Q: The target is a bacterial acyl carrier protein: MTDADIRKAFLGELTQIAPDIDADSVGPDDHLQDDLEIDSMDFLNLVTALHQRLGVDIPESDYPKIATLALAVEYLKARIG

The starting antibody Fv, numbered sequentially along each chain, is: VH: EVQLVESGGGLVQPGGSLRLSCAASGFLFIIFEMNWVRQAPGKGLEWVGQINDNLYDYTTHYAESVKGRFTISRDDSKNSLYLQMNSLKTEDTAVYYCARIRTRRRSRFQYWGQGTTVTVSS VL: DIVMTQTPLSLSVTPGQPASISCKSSQSLVDDHGYNLLNWVLQKPGQSPQRLIYEASNRDSGVPDRFSGSGSGTDFTLKISRVEAEDVGVYYCMQTYDLVTFGQGTKLEIK

Predicted starting complex, target first:
Amino acid sequence: MTDADIRKAFLGELTQIAPDIDADSVGPDDHLQDDLEIDSMDFLNLVTALHQRLGVDIPESDYPKIATLALAVEYLKARIG
Amino acid sequence: EVQLVESGGGLVQPGGSLRLSCAASGFLFIIFEMNWVRQAPGKGLEWVGQINDNLYDYTTHYAESVKGRFTISRDDSKNSLYLQMNSLKTEDTAVYYCARIRTRRRSRFQYWGQGTTVTVSS
Amino acid sequence: DIVMTQTPLSLSVTPGQPASISCKSSQSLVDDHGYNLLNWVLQKPGQSPQRLIYEASNRDSGVPDRFSGSGSGTDFTLKISRVEAEDVGVYYCMQTYDLVTFGQGTKLEIK
């Protein structure tokens, strides 16, 4: 998958879980919980959704590595396979 | 709701040691950097130090006044932040606050605990 | 280290009158996206600190609109258009550009 494909997949799952978020307004360094106000349950739902869609299991110790769009794309790109 | 609750303050003699704890709830502690800030009696706020999250290998930074004497650590499985204070001096007497303060980036929210009091006196 | 200098260090204000606090940093607080990483924090008597203003001019939720922040780069101002009794406390500017540094604080009293 290209970076663009991964970005689209991440934003797709994010906006499905948090429909008030406009995908086009998400900056690459916006913090999911601080800036986008994703609560802890929705964060966990996002992790689950990414596992189902992309086949990547994200352990809790790696949550900091997906806390922004830019970080998540790099993390997922390295593990899709 | 976000809560930060400090504990472990008390009376200690100069040269002694003390360990403070901060229990975090209401947010994903593991994805945030955390800070200690102190306030001596009748004085202003002074940043003590910070600890990064796992993305930055839990790297710590300290104010010069405490460097080499204080150690910040965290246990993400317990949602807890710690401050180990060694070689305490009377000027370390203060209320110590645990704070969620994001640095180098914009930050929509900031949270502080209630503080715990450390008194260093002979 | 970034040094933050506040003036004045003390204010005594008649209720209903304006107040103004200046904060100067030893270097620019503008990040690589153009945001000023300057905050204003209030500590009311007997309470923990509480942020009022972030990014120099944005009010936190629940902060009355009589509080306004302005400035950019190295020079910043907090204004209270009409001081009320509940505004007493110590006001700090706080930079978050490189670690955290506070100004000395400005004590606001009602006369």

A: All structures and binding outcomes here are computed predictions, not measurements.

Q: What does heavy-chain R105F do?

A: It is predicted to boost binding greatly. In CDR-H3, the arginine only grazes target D29, whereas phenylalanine packs against it. Close packing seems to matter more here than an opposite charge held loosely nearby. This design becomes the parent sequence.

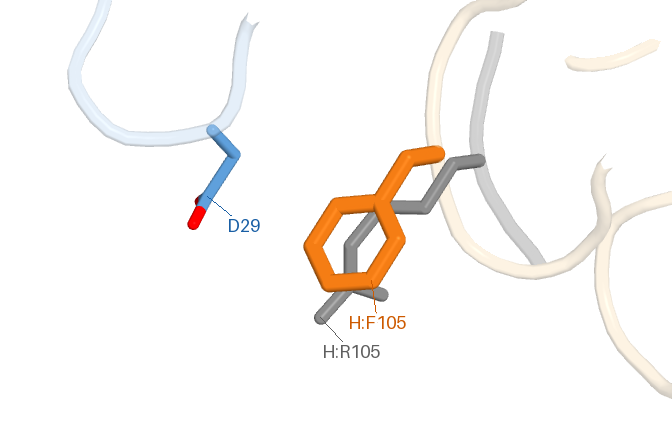
Heavy-chain R105F beside target D29, with the old side chain gray, the new one orange and target residues blue. In every panel, a dashed line is a polar contact in that particular model; the text follows the consensus of the predictions, so the two can differ.

Q: And heavy-chain R102K, in the same loop?

A: Predicted affinity is much lower, so R102 stays. Arginine hydrogen-bonds to the backbone of target D29, rests on H31 and forms a salt bridge with D35. Lysine pairs with target D34 and D35 but loses the other two contacts, suggesting that charge cannot replace arginine's flat, hydrogen-bonding guanidinium group.

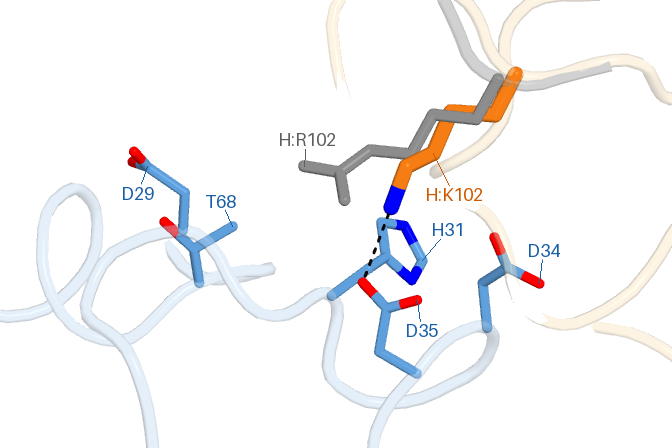
Heavy-chain R102K among target D29, H31, D34 and D35.

Q: How does heavy-chain I31F fare?

A: It is predicted to impair binding severely and is dropped. This CDR-H1 isoleucine nestles among target H31, F43, Y63 and P64, with a backbone hydrogen bond to H31. Phenylalanine also reaches target Q33 and A67, but the hydrogen bond disappears, perhaps because the larger ring displaces the backbone.

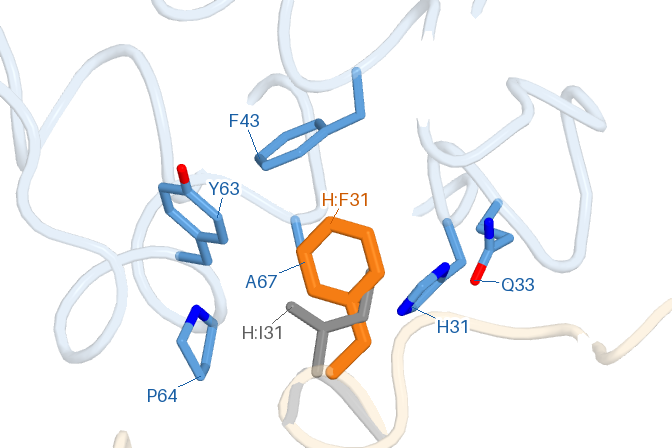
Heavy-chain I31F among target H31, Q33, F43, Y63, P64 and A67.

Q: What about heavy-chain R102Q?

A: Predicted binding is sharply reduced. Glutamine is shorter and neutral, so it cannot supply arginine's salt bridge to target D35. The complex is not modelled reliably, leaving its new contacts unknown.

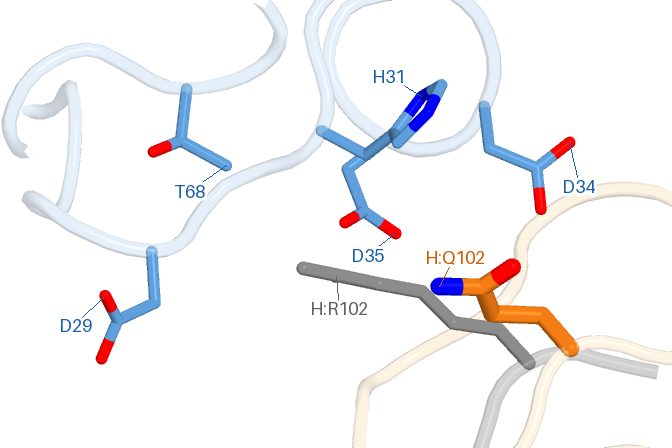
Heavy-chain R102Q with target D29, H31, D34 and D35.

Q: What happens with heavy-chain F32S?

A: Predicted affinity is far lower. In the parent sequence, this CDR-H1 ring lies against target H31, Q33 and D34. Serine is probably too small to cover that patch, though there is no dependable structure to confirm it. F32 stays.

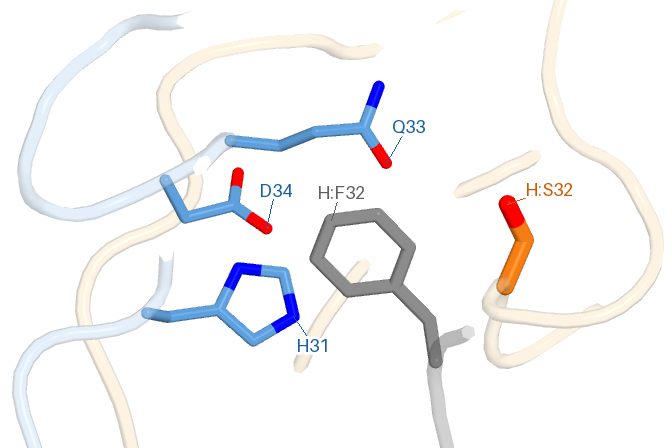
Heavy-chain F32S with target H31, Q33 and D34.

Q: And heavy-chain L28N + F32Y + F109K?

A: Together they are predicted to diminish binding greatly, and none is kept. In the parent sequence, heavy-chain L28 touches target F43, heavy-chain F32 covers the patch around target Q33, and heavy-chain F109 leans on target E37. All three become more polar, but the binding arrangement is uncertain and no single mutation can be blamed.

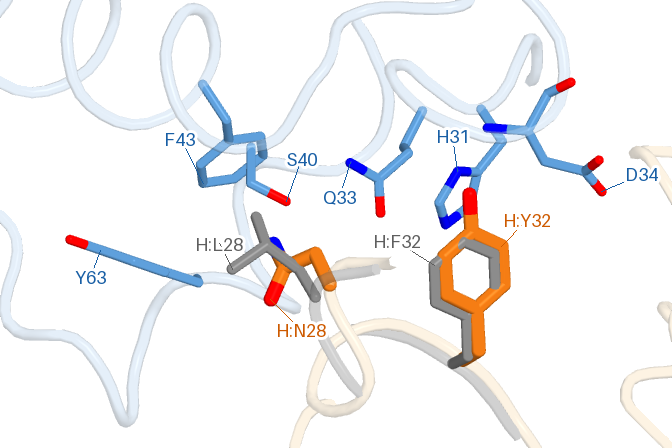
Heavy-chain L28N + F32Y overlaid on the parent sequence's pose, near target H31, Q33, D34 and F43.

Q: How does heavy-chain R102H compare?

A: It is predicted to impair binding heavily, and the Fv cannot be placed with confidence. Histidine is flat, but short and mostly uncharged. Taken with lysine and glutamine, this suggests that engaging target D29, H31 and D35 together takes arginine's reach, shape and charge.

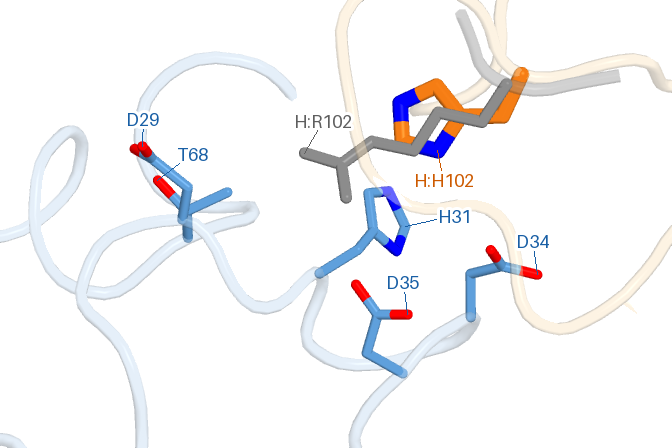
Heavy-chain R102H with target D29, H31, D34 and D35.

Q: What does heavy-chain F105G do?

A: Predicted binding is greatly reduced, so F105 remains. Glycine has no side chain to lay against target D29, and heavy-chain I31 also loses contact with target F43. Added flexibility in the loop may compound the missing packing.

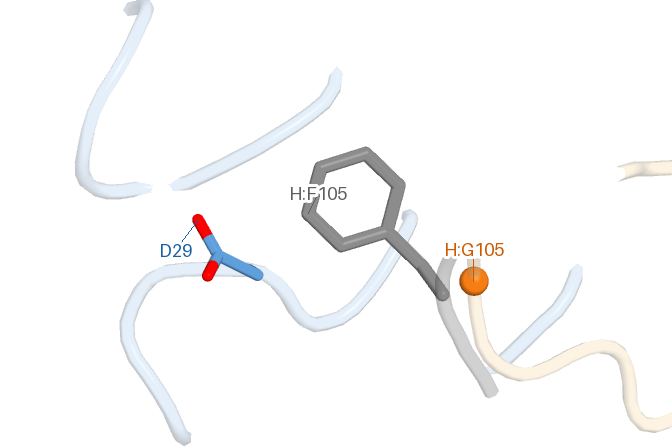
Heavy-chain F105G beside target D29.

Q: What about heavy-chain N52D + heavy-chain R108K + light-chain H33Y?

A: The combination is predicted to improve binding and becomes the parent sequence. The CDR-L1 tyrosine keeps histidine's hydrogen bond to target D29 and adds packing against P28 and D29. Heavy-chain K108 retains the salt bridge to target E37 and the backbone hydrogen bond to D35, adding packing with E37 and a backbone bond to D34. Heavy-chain position 52 has no stable contact before or after. The individual contributions cannot be separated.

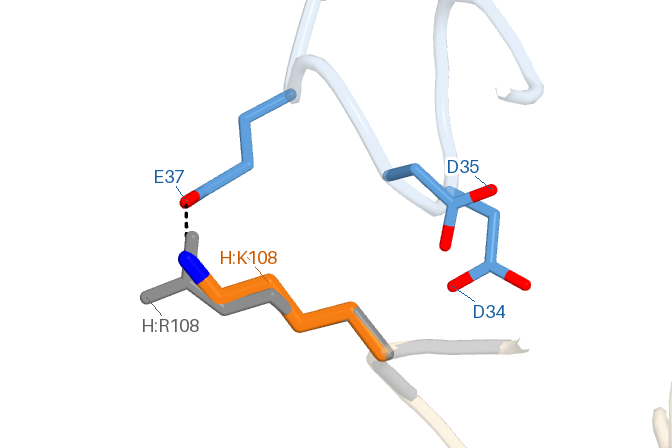
Heavy-chain R108K beside target D34, D35 and E37.

Q: And heavy-chain F109K by itself?

A: Predicted affinity is higher, and the mutation is carried forward. Lysine preserves the backbone hydrogen bond to target D34 and the packing with E37, and adds a salt bridge to E37, while heavy-chain R100 loses its bridge to target D34. The gain could reflect either the new charge or removal of a hydrophobic ring from acidic surroundings.

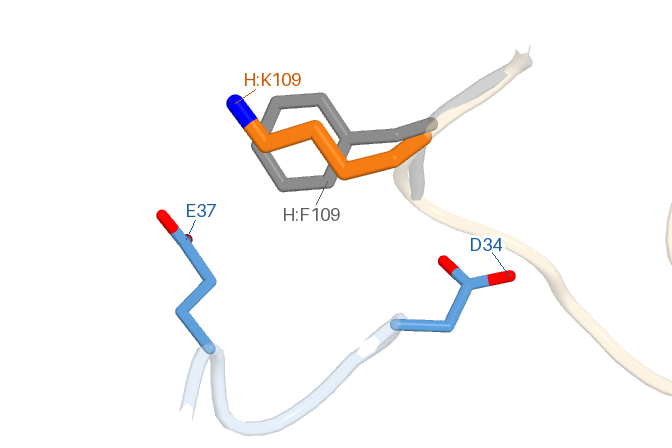
Heavy-chain F109K beside target D34 and E37.

Q: How does heavy-chain L28M fare?

A: Predicted binding is essentially unchanged, so leucine stays. Both CDR-H1 residues make a backbone hydrogen bond to target Q33 and touch S40 and F43. Methionine extends to target L44 and Y63 as well, but the extra contact brings no evident benefit.

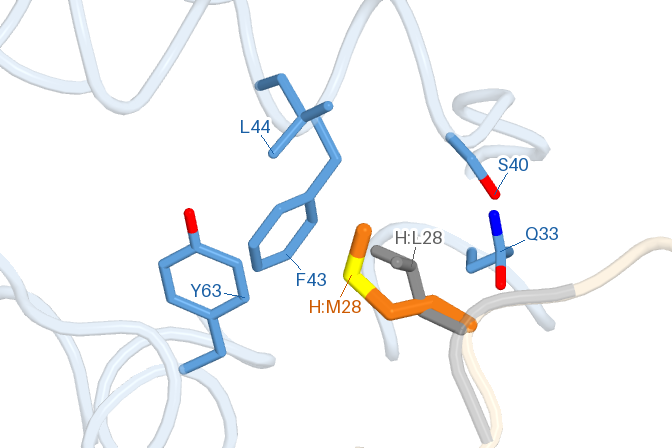
Heavy-chain L28M among target Q33, S40, F43, L44 and Y63.

Q: What happens with heavy-chain I30D + F105M + S107Y?

A: Predicted affinity is much lower, and the set is discarded. In the parent sequence, heavy-chain I30 sits against target E60 and P64, heavy-chain F105 against target D29, and heavy-chain S107 hydrogen-bonds to target D34. Aspartate might repel target E60 and tyrosine might crowd the loop, but without a trustworthy structure the cause stays open.

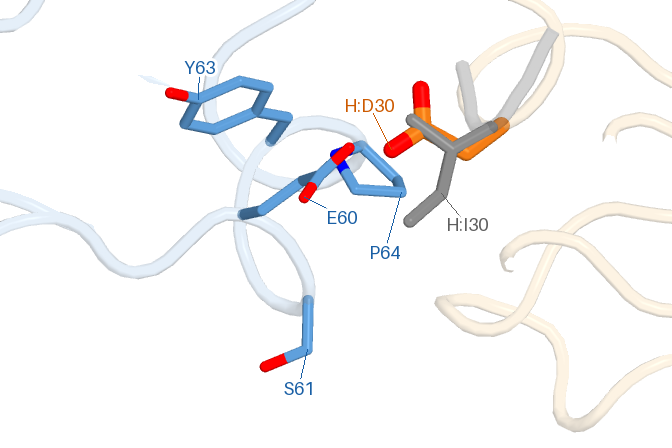
Heavy-chain I30D overlaid on the parent sequence's pose, near target E60, S61, Y63 and P64.

Q: And heavy-chain R106E?

A: It is predicted to diminish binding sharply. The CDR-H3 arginine only brushes target D30 and D35, but glutamate puts a negative charge close to both. Repulsion is the likely cause, so even a light contact can constrain charge. R106 is retained.

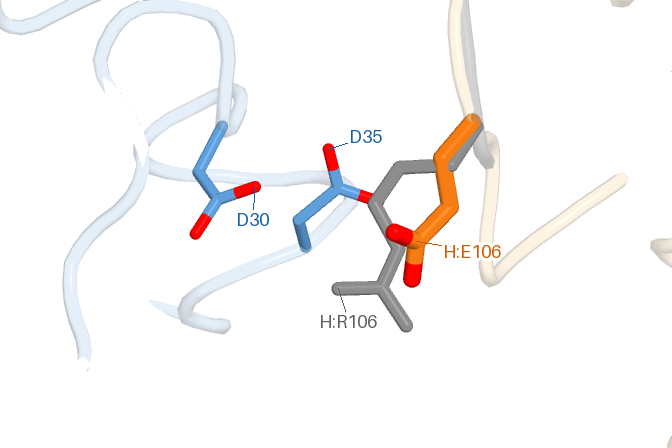
Heavy-chain R106E near target D30 and D35.

Q: What does heavy-chain L55A do?

A: It is predicted to boost binding and joins the parent sequence. In CDR-H2, leucine touches target L71, while alanine meets target P64 and K65, perhaps because a smaller side chain lets the loop settle closer. Elsewhere, heavy-chain R106 gains packing with target D35, heavy-chain L28 leaves target S40, and heavy-chain K109 loses its salt bridge to target E37.

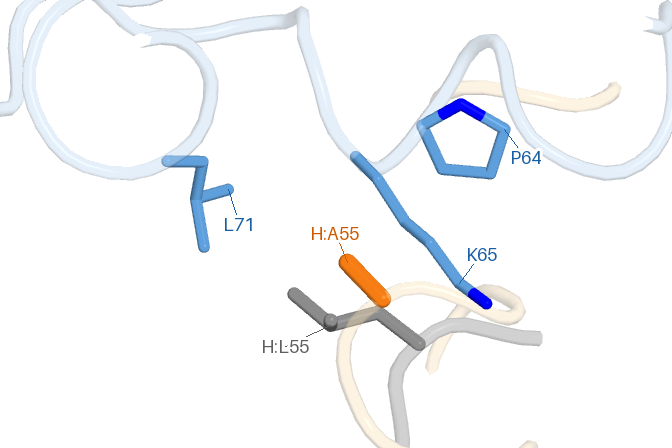
Heavy-chain L55A with target P64, K65 and L71.

Q: What about heavy-chain K109G?

A: Predicted affinity is about level, and lysine is kept. Glycine makes the same backbone hydrogen bond to target D34, and heavy-chain R100 regains its salt bridge there. The earlier gain at this position may therefore owe more to losing phenylalanine than to adding charge.

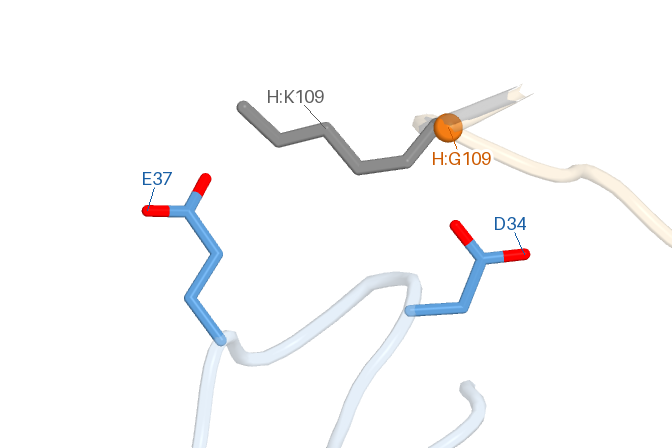
Heavy-chain K109G beside target D34 and E37.

Q: How does heavy-chain L28Q + heavy-chain F105M + light-chain Y33F compare?

A: Predicted binding is strongly reduced, so the parent sequence stands. Glutamine keeps the backbone bond to target Q33 but sets a polar group against F43. Methionine still touches target D29, without a ring. Light-chain F33 packs against target P28 and D29 but lacks tyrosine's hydrogen bond. Any of these could contribute.

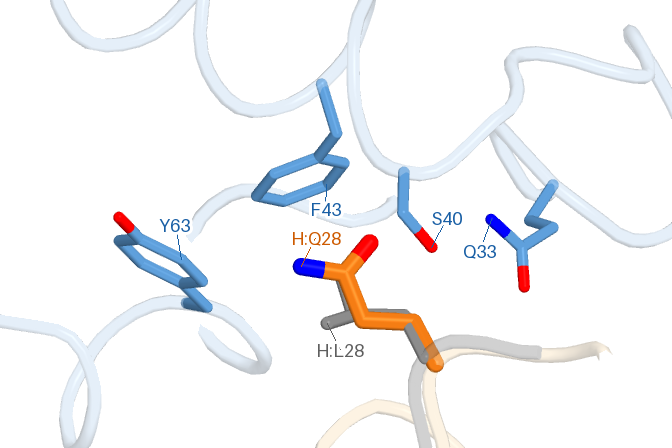
Heavy-chain L28Q among target Q33, S40, F43 and Y63.

Q: And heavy-chain S107R?

A: It is predicted to impair binding greatly, so serine stays. Its hydrogen bond to target D34 is lost, and arginine merely skims D34 and D35. Neighbouring heavy-chain K108 also loses its backbone bond to target D34, suggesting that bulk disturbs the loop despite the complementary charge.

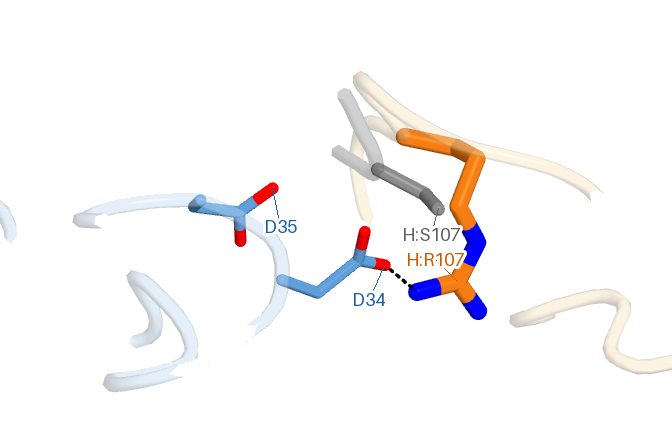
Heavy-chain S107R beside target D34 and D35.

Q: What happens with heavy-chain R100G?

A: Predicted binding hardly changes, and the mutation is not adopted. This CDR-H3 arginine makes only glancing contact with target D34 in the parent sequence, and glycine makes no lasting contact, so the side chain appears dispensable.

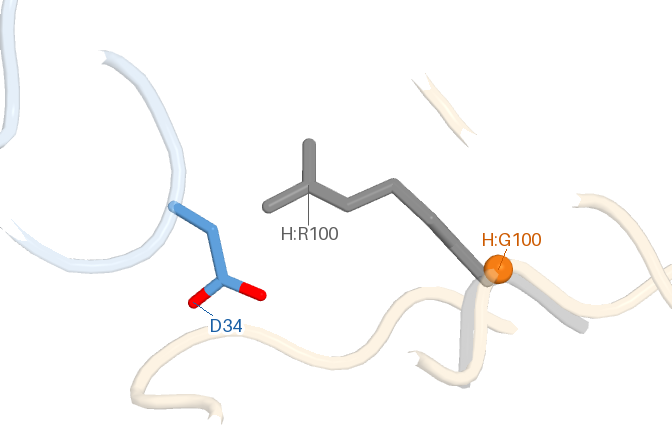
Heavy-chain R100G near target D34.

Q: Which design ranks highest overall?

A: The one carrying heavy-chain N52D + L55A + R105F + R108K + F109K and light-chain H33Y. Its predicted affinity is far higher than the starting Fv's, and its interface is modelled with confidence.

Its sequence is: VH: EVQLVESGGGLVQPGGSLRLSCAASGFLFIIFEMNWVRQAPGKGLEWVGQIDDNAYDYTTHYAESVKGRFTISRDDSKNSLYLQMNSLKTEDTAVYYCARIRTRFRSKKQYWGQGTTVTVSS VL: DIVMTQTPLSLSVTPGQPASISCKSSQSLVDDYGYNLLNWVLQKPGQSPQRLIYEASNRDSGVPDRFSGSGSGTDFTLKISRVEAEDVGVYYCMQTYDLVTFGQGTKLEIK

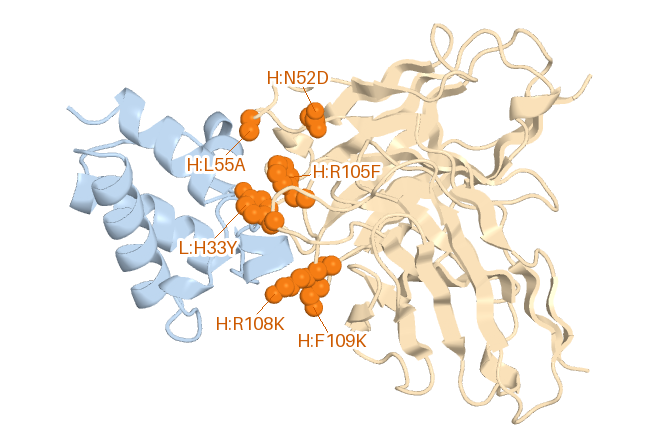
The whole final complex, with the target pale blue, the binder pale orange and side chains that differ from the start as orange spheres.

Q: What does this target want from a binder?

A: The predictions favor a positively charged CDR-H3 fitted closely to target D29, D30, D34 and D35. On the heavy chain, that means arginine at 102 and 106, phenylalanine at 105, a small hydrogen-bonding serine at 107, and backbone hydrogen bonds from 108 and 109. Light-chain Y33 appears to suit target P28 and D29, though it is never changed alone.

Around target H31, F43, Y63 and P64, they favor hydrophobic heavy-chain residues of fitting size: leucine or methionine at 28, isoleucine at 31 and probably 30, phenylalanine at 32 and a small alanine at 55. Heavy-chain positions 100 and 109 each tolerate glycine.

The heavy-chain changes they disfavor are negative charge at 106, extra bulk at 31 or 107, stripping the ring from 32 or 105, and replacing R102, even with lysine.